Substitutions in a nanobody designed against a Mov34/MPN/PAD-1 family protein

A loop glutamate, flanked by phenylalanine and isoleucine, stood out in the site on the target, a Mov34/MPN/PAD-1 family protein from Sphingomonadaceae. A script made substitutions in a nanobody directed at this site, each time working from the best design so far, called the baseline. All structures and outcomes were computed rather than measured, with each effect inferred by comparing predicted interfaces.

Target sequence: MAVILSSCIKAELLDWASKAGTEEVCGLLLGQGNEVEQAVLTQNVAESRTRHFEIDPKALLAANKASRSGGPQIVGYFHSHPDPVEPVPSDMDIASAANDGRYWLIIGCGEVKAWLPRPDGDGKIEAFEPVAIIEG

Starting nanobody: QVQLVESGGGLVQPGGSLRLSCVASGFAFGFYQMNWFRQAPGKEREFVAGVLAFVDTTYYADSVKGRFTVSRDDAKNTVYLQMNSLKPEDTGVYYCKRAGYGSGGLLWGQGTQVTVSS

Predicted complex (target, then binder):
Amino acid sequence: MAVILSSCIKAELLDWASKAGTEEVCGLLLGQGNEVEQAVLTQNVAESRTRHFEIDPKALLAANKASRSGGPQIVGYFHSHPDPVEPVPSDMDIASAANDGRYWLIIGCGEVKAWLPRPDGDGKIEAFEPVAIIEG
Amino acid sequence: QVQLVESGGGLVQPGGSLRLSCVASGFAFGFYQMNWFRQAPGKEREFVAGVLAFVDTTYYADSVKGRFTVSRDDAKNTVYLQMNSLKPEDTGVYYCKRAGYGSGGLLWGQGTQVTVSS
């Protein structure tokens, strides 16, 4: 299981995370299937942005409308963990994830790691499975 | 104020039906997956059902498949749980939960009691 991510997009994600200081950045990953073609930085609308993230619903609406009109699909989401927090999903990340089959990229400690929420037999997200990143 | 408020619980005989509602306020309800969980006395909270945003895909715990139906009405900011053929083991506090797009977006309701007994 793998996600395809160019070095250009990876560098962009790292740059956004480094420039945000102690706050989490977040956004959308657009493309097709398992291939990320574009990362879109969104406003983090969480009340406590140093400890949490929430993707701006306006960005989700725009991306869904574009997808329905033949544009790229939402293939995933990303957010950052400010230093020194590692790019591993927290219990809160798992508890807040939708069962939509989309990838999560987490940026932390100068790394980007990819994850796929895994539903249990009932459809509840119980864990994030690590996913390999392949440069495409 | 961002909140979820459940209602529609009550006492019902085995084989009966109830319809739960969860009314959302203070956020863009239509963008979020909505889930139902329940908690029996002395047990951990367990997943019951969920409905995705936009495409109405639904998920059910095996214990409720064929008996429960989750649905949403985005115009009313409400998610529903229709519970048919109720059994004593369905007894518990039912919670709705918002999930989707970040740890800052996690939100639970206060719960509504469902009691199935003769």

Residues were numbered sequentially along each chain, without an antibody scheme. In the starting model, the binder's CDR3 loop paired its backbone with that of target Phe53, Ile55 and Ser96. The glutamate, target Glu54, formed a hydrogen bond with binder Tyr32 and a salt bridge with binder Arg98. CDR1 and CDR2 reached a target helix bearing Pro57, Leu61 and Asn64, while the framework lay against target Asp122 and Lys124.

Trial 1 changed binder glycine 100 to glutamate, and predicted binding was greatly reduced. This CDR3 glycine had made a backbone hydrogen bond with target Ser96, whereas the variant could not be placed with confidence. So close an approach of the main chains probably left little room for a long, charged side chain.

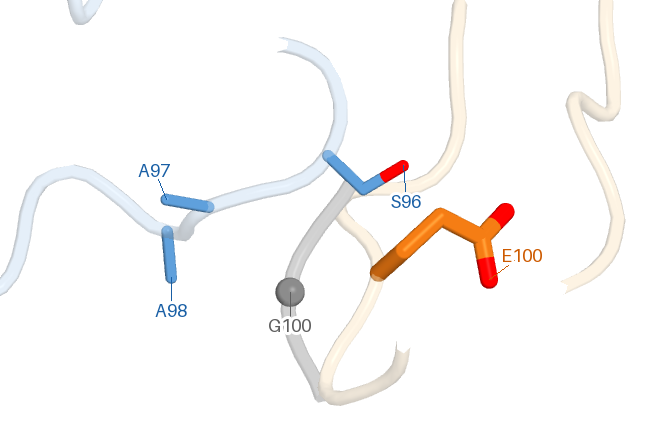
Binder glycine 100 to glutamate near target Ser96, Ala97 and Ala98, with the old side chain gray, the new one orange and target residues blue. The close-ups each come from a single predicted structure, whose polar contacts are dashed; the description keeps to bonds found in a majority of the models.

In trial 2, binder glycine 104 was changed to leucine. The variant was predicted to bind far more weakly. Gly104 had paired with the backbone of target Phe53, and no reliable pose emerged with leucine, whose bulk or narrower range of backbone angles may have disturbed the pairing.

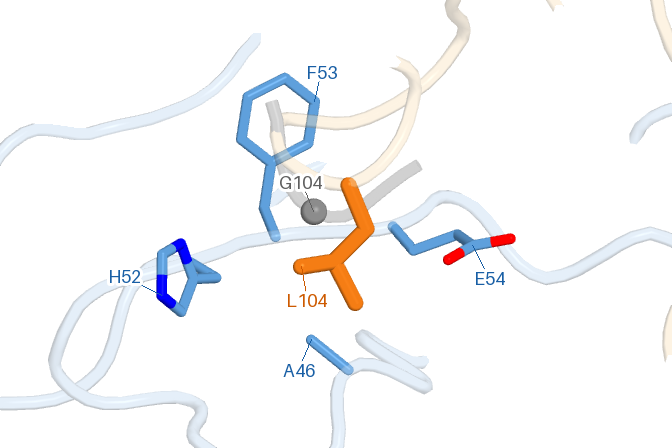
Binder glycine 104 to leucine, with target Ala46, His52, Phe53 and Glu54.

Trial 3, binder alanine 99 to glycine, left predicted binding essentially unchanged. The alanine had rested on target Ser96, which glycine only grazed. Among other shifts, binder Arg98 lost its salt bridge to target Glu54, while binder Gly100 gained a backbone hydrogen bond with target Ala98. Gains and losses may have cancelled, and the starting design remained the baseline.

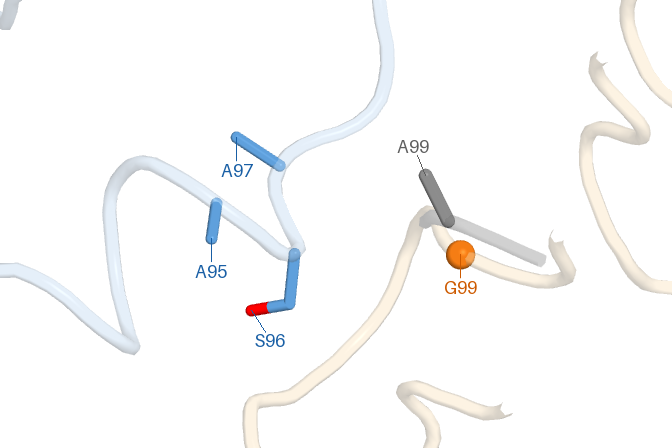
Binder alanine 99 to glycine, beside target Ala95, Ser96 and Ala97.

Trial 4 combined binder tyrosine 59 to tryptophan with leucine 106 to isoleucine, and computed binding went up. In CDR2, tryptophan kept the packing against target Asn99 and Gly123, but hydrogen-bonded to the backbone of Gly123 instead of Asn99. In CDR3, isoleucine stayed on target Ala95 and Ser96 while giving up Met92. The larger indole ring may have fitted its target loop better, but neither substitution was tested alone. Both entered the baseline.

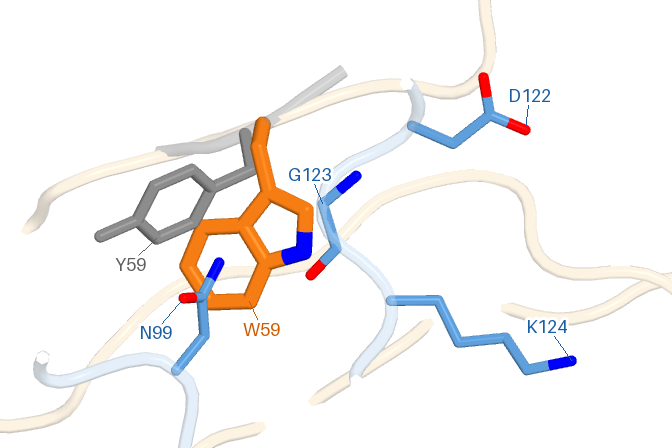
Binder tyrosine 59 to tryptophan, with target Asn99, Asp122, Gly123 and Lys124.

Trial 5 changed binder serine 103 to tyrosine, which was predicted to weaken binding severely. The serine had lain against target His52 and Met92, with a hydrogen bond to His52 and others from its backbone to target Phe53 and Ser96. The variant had no dependable placement, suggesting that an aromatic ring was too large for this niche.

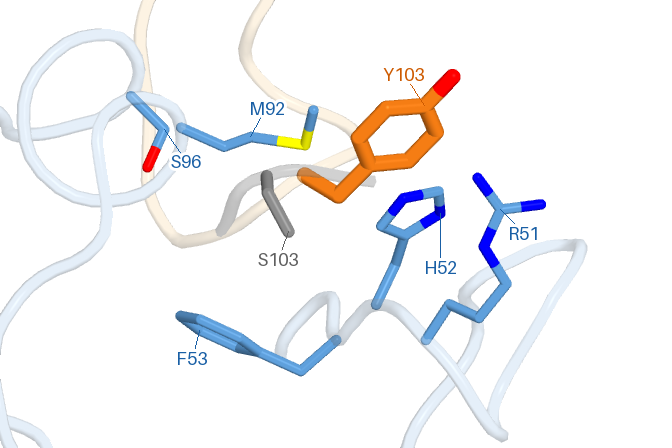
Binder serine 103 to tyrosine, among target Arg51, His52, Phe53, Met92 and Ser96.

Trial 6 paired binder tryptophan 59 to tyrosine with isoleucine 106 to glutamate. Computed binding went down sharply, and the pose became uncertain. Because tyrosine restored the starting residue, this variant differed from the starting design only at position 106, which implicated the glutamate. A carboxylate was probably costly to bury where isoleucine had covered target Ala95 and Ser96.

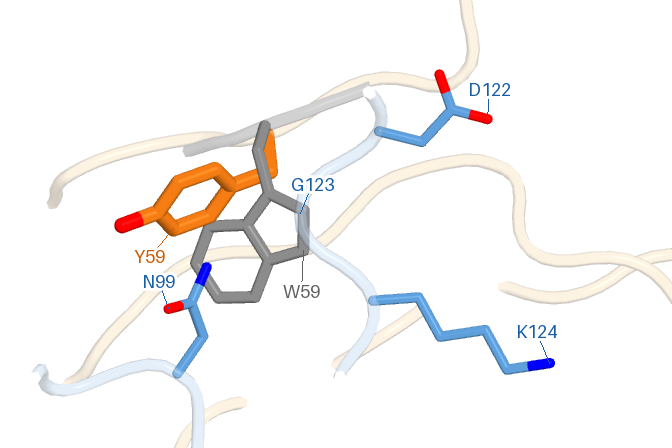
Binder tryptophan 59 to tyrosine, with target Asn99, Asp122, Gly123 and Lys124.

With binder lysine 97 changed to valine in trial 7, the nanobody was predicted to bind much worse. The lysine had donated a hydrogen bond to the backbone of target Ala95. Short, nonpolar valine cannot supply such a bond, which may explain why no convincing complex was obtained.

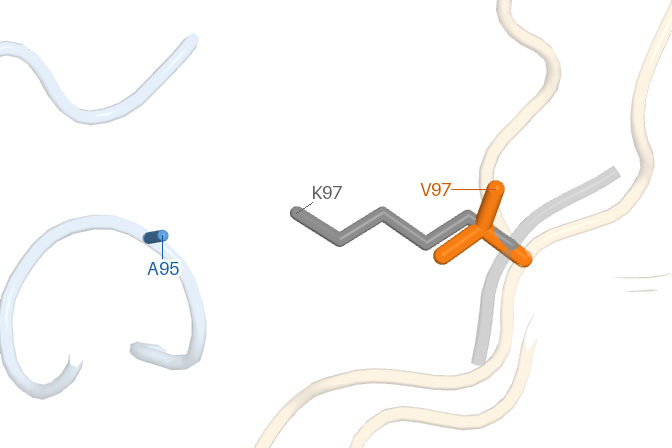
Binder lysine 97 to valine, near target Ala95.

Trial 8 changed binder tyrosine 32 to histidine and tyrosine 101 to glycine. Predicted binding was greatly reduced, leaving the new contacts undefined. Tyr32 had hydrogen-bonded to target Glu54, while Tyr101 had paired with the backbone of target Ile55 and leaned on target Leu60 and Tyr77. Either the shorter reach of histidine or the missing ring at 101 could have been responsible.

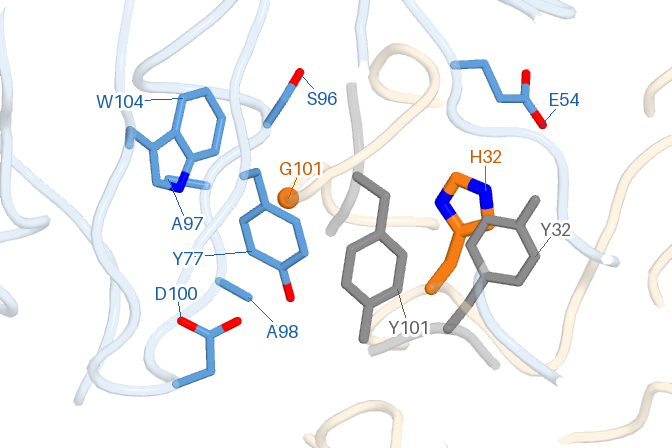
Binder tyrosine 101 to glycine and tyrosine 32 to histidine, with target Glu54, Tyr77, Ser96, Ala97, Ala98, Asp100 and Trp104.

In trial 9, binder leucine 52 to isoleucine and glycine 105 to aspartate were together predicted to weaken binding greatly. Leu52 had contacted target Asn99 and Asp100, and Gly105 had just brushed target Phe53 and Glu54. The variant could not be positioned reliably. Repulsion between the new aspartate and target Glu54 was plausible, as was a poorer fit of isoleucine.

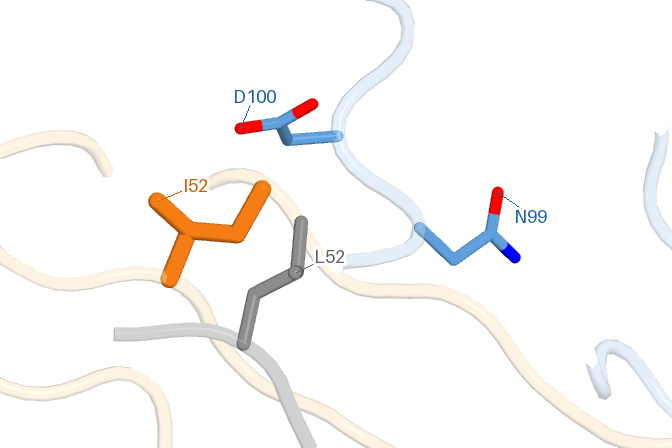
Binder leucine 52 to isoleucine, beside target Asn99 and Asp100.

Trial 10 changed binder alanine 28 to proline, and the variant was predicted to bind more tightly. Alanine had scarcely reached target Pro57, whereas the proline ring settled against it. This nonpolar contact, perhaps with a stiffer CDR1, apparently outweighed losses between binder Phe54 and target Asn64, and between binder Ser103 and target His52 and Ser96. Pro28 was carried forward.

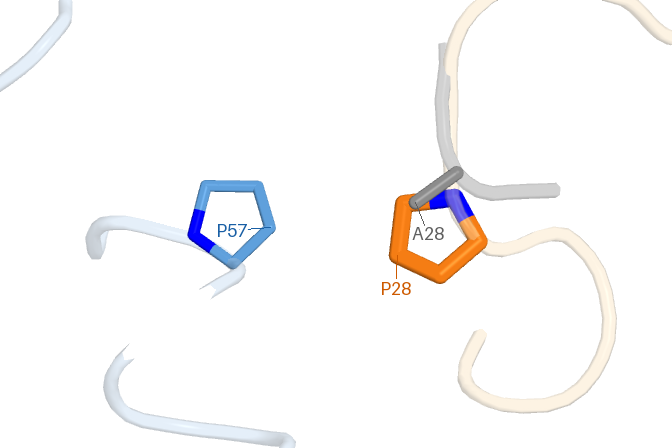
Binder alanine 28 to proline, beside target Pro57.

Trial 11 changed binder phenylalanine 54 to proline and glycine 102 to asparagine. Computed binding fell steeply, with no trustworthy pose. Phe54 had only skimmed target Asn64, and Gly102 lay just as lightly on target Phe53, Glu54 and Ser96, so lost contacts explained little. Either substitution may have distorted its loop.

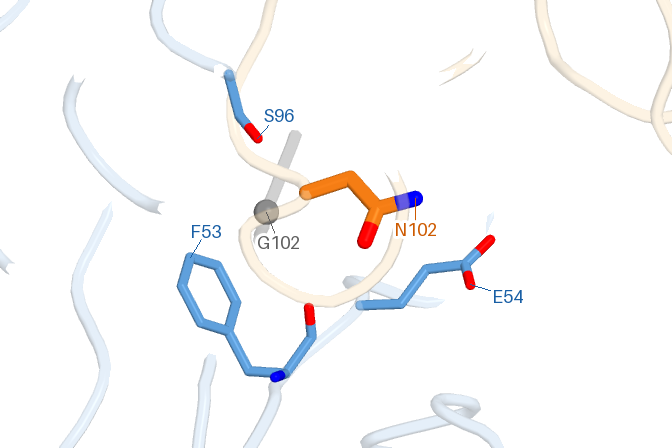
Binder glycine 102 to asparagine, with target Phe53, Glu54 and Ser96.

Trial 12 combined binder glycine 104 to leucine with isoleucine 106 to phenylalanine, and the variant was predicted to bind far worse. The old residues had held the target's Phe53 backbone and its Ala95 and Ser96, respectively, but the new ones could not be located confidently. Leu104 alone had caused a large predicted loss in trial 2, so Phe106 could not be judged.

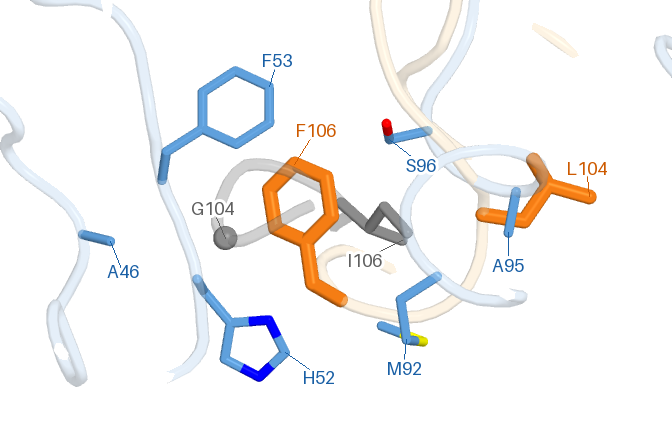
Binder glycine 104 to leucine and isoleucine 106 to phenylalanine, overlaid on the earlier design's pose, with target Ala46, His52, Phe53, Met92, Ala95 and Ser96.

In trial 13, binder phenylalanine 31 was changed to tryptophan, and predicted binding was reduced. Phenylalanine had covered Leu60, Leu61 and Asn64 of the target helix, whereas tryptophan lay on its Pro57 and Leu61. Binder Tyr32 regained a hydrogen bond to target Glu54 that had lapsed in the baseline, but binder Ser103 lost one to the backbone of target Phe53. The larger ring may have shifted the seating of the loops.

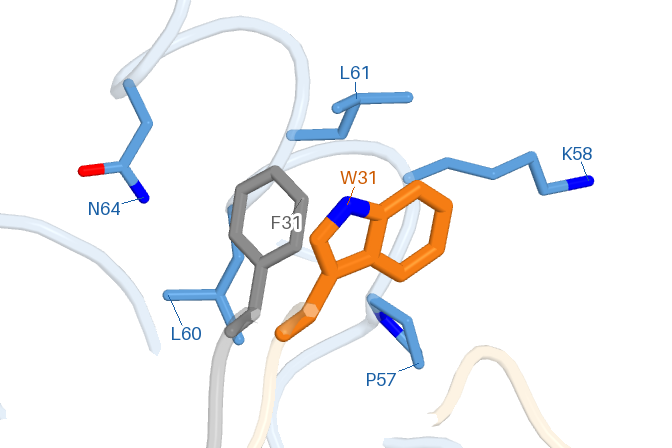
Binder phenylalanine 31 to tryptophan, with target Pro57, Lys58, Leu60, Leu61 and Asn64.

Trial 14 changed binder phenylalanine 31 to leucine and serine 103 to isoleucine, and computed binding went down. Leucine met the same helix residues as phenylalanine. Isoleucine fitted against target His52, Met92 and Asp93 and preserved the backbone pairing with target Phe53, but lacked the serine hydroxyl's hydrogen bonds to His52 and Phe53. That loss was a plausible cause, although the substitutions were not separated.

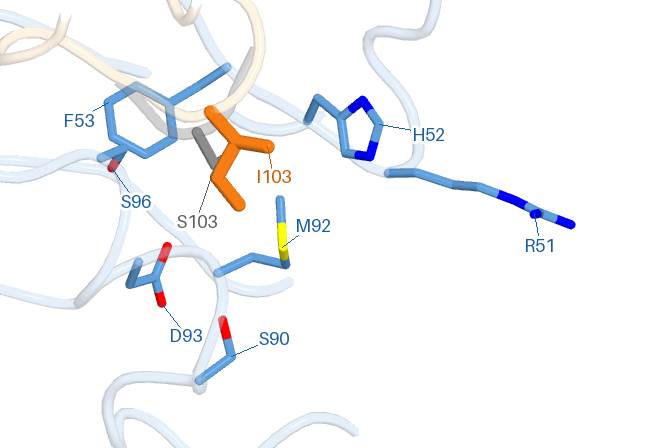
Binder serine 103 to isoleucine, among target Arg51, His52, Phe53, Ser90, Met92, Asp93 and Ser96.

Trial 15 changed binder phenylalanine 31 to threonine, which was predicted to strengthen binding greatly. Threonine left target Leu60, Leu61 and Asn64 for Pro57. Binder Tyr32 also met Pro57 and recovered its hydrogen bond to target Glu54, and binder Leu52 gained contact with target Asn99. The Tyr32 bond had also returned with tryptophan, so it was unlikely to be the whole explanation. A small residue at 31 may have let its neighbors settle, including binder Phe54, which lay on the vacated helix surface in this design. Thr31 joined the baseline.

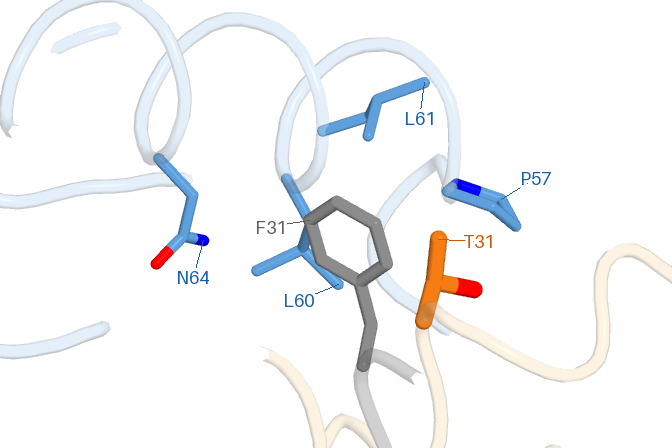
Binder phenylalanine 31 to threonine, with target Pro57, Leu60, Leu61 and Asn64.

Trial 16 paired binder tyrosine 32 to phenylalanine with phenylalanine 54 to tryptophan. The variant was predicted to bind much more weakly. Phe32 stayed on target Pro57 but had no hydroxyl for target Glu54. Trp54 exchanged target Leu60 for Arg68 and hydrogen-bonded to target Asn64. Binder Thr31 moved from target Pro57 to Leu61, and binder Gly100 lost its backbone bond with target Ala98. The missing hydroxyl, displacement by the larger ring, or both could have accounted for the result.

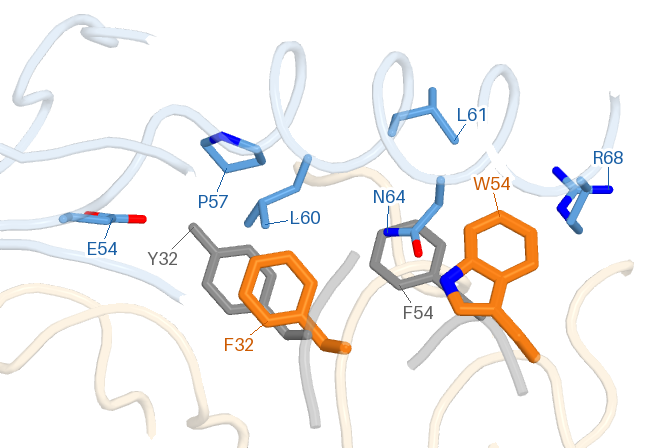
Binder phenylalanine 54 to tryptophan and tyrosine 32 to phenylalanine, with target Glu54, Pro57, Leu60, Leu61, Asn64 and Arg68.

The best design overall came from trial 15 and carried Pro28, Thr31, Trp59 and Ile106. It was predicted to bind far better than the starting nanobody, and its interface was modelled with confidence.

Final nanobody: QVQLVESGGGLVQPGGSLRLSCVASGFPFGTYQMNWFRQAPGKEREFVAGVLAFVDTTWYADSVKGRFTVSRDDAKNTVYLQMNSLKPEDTGVYYCKRAGYGSGGILWGQGTQVTVSS

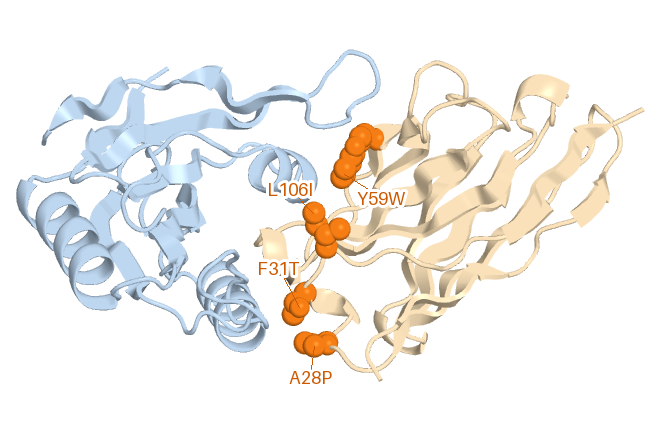
The whole final complex, with the target pale blue, the binder pale orange and side chains that differ from the start as orange spheres.

The predictions favored a slender CDR3 that paired its backbone with target Phe53, Ile55, Ser96 and Ala98. On the binder, this meant glycine at 100 and 104, a small hydroxyl side chain at 103 for target His52, lysine at 97 to reach the backbone of target Ala95, and an aliphatic residue at 106. Binder Tyr101 supplied a ring against target Leu60 and Tyr77, while binder Tyr32 and Arg98 provided polar partners for target Glu54, although none of these three was tested alone.

Near target Pro57, the predictions favored compact binder residues, proline at 28 and threonine at 31, with binder Phe54 covering the helix leucines. Tryptophan at binder position 59, against target Asn99 and Gly123, was favored jointly with Ile106. They argued against glutamate at binder positions 100 and 106, tyrosine at 103, leucine at 104, valine at 97 and tryptophan at 31, and more broadly against added bulk where the two backbones met.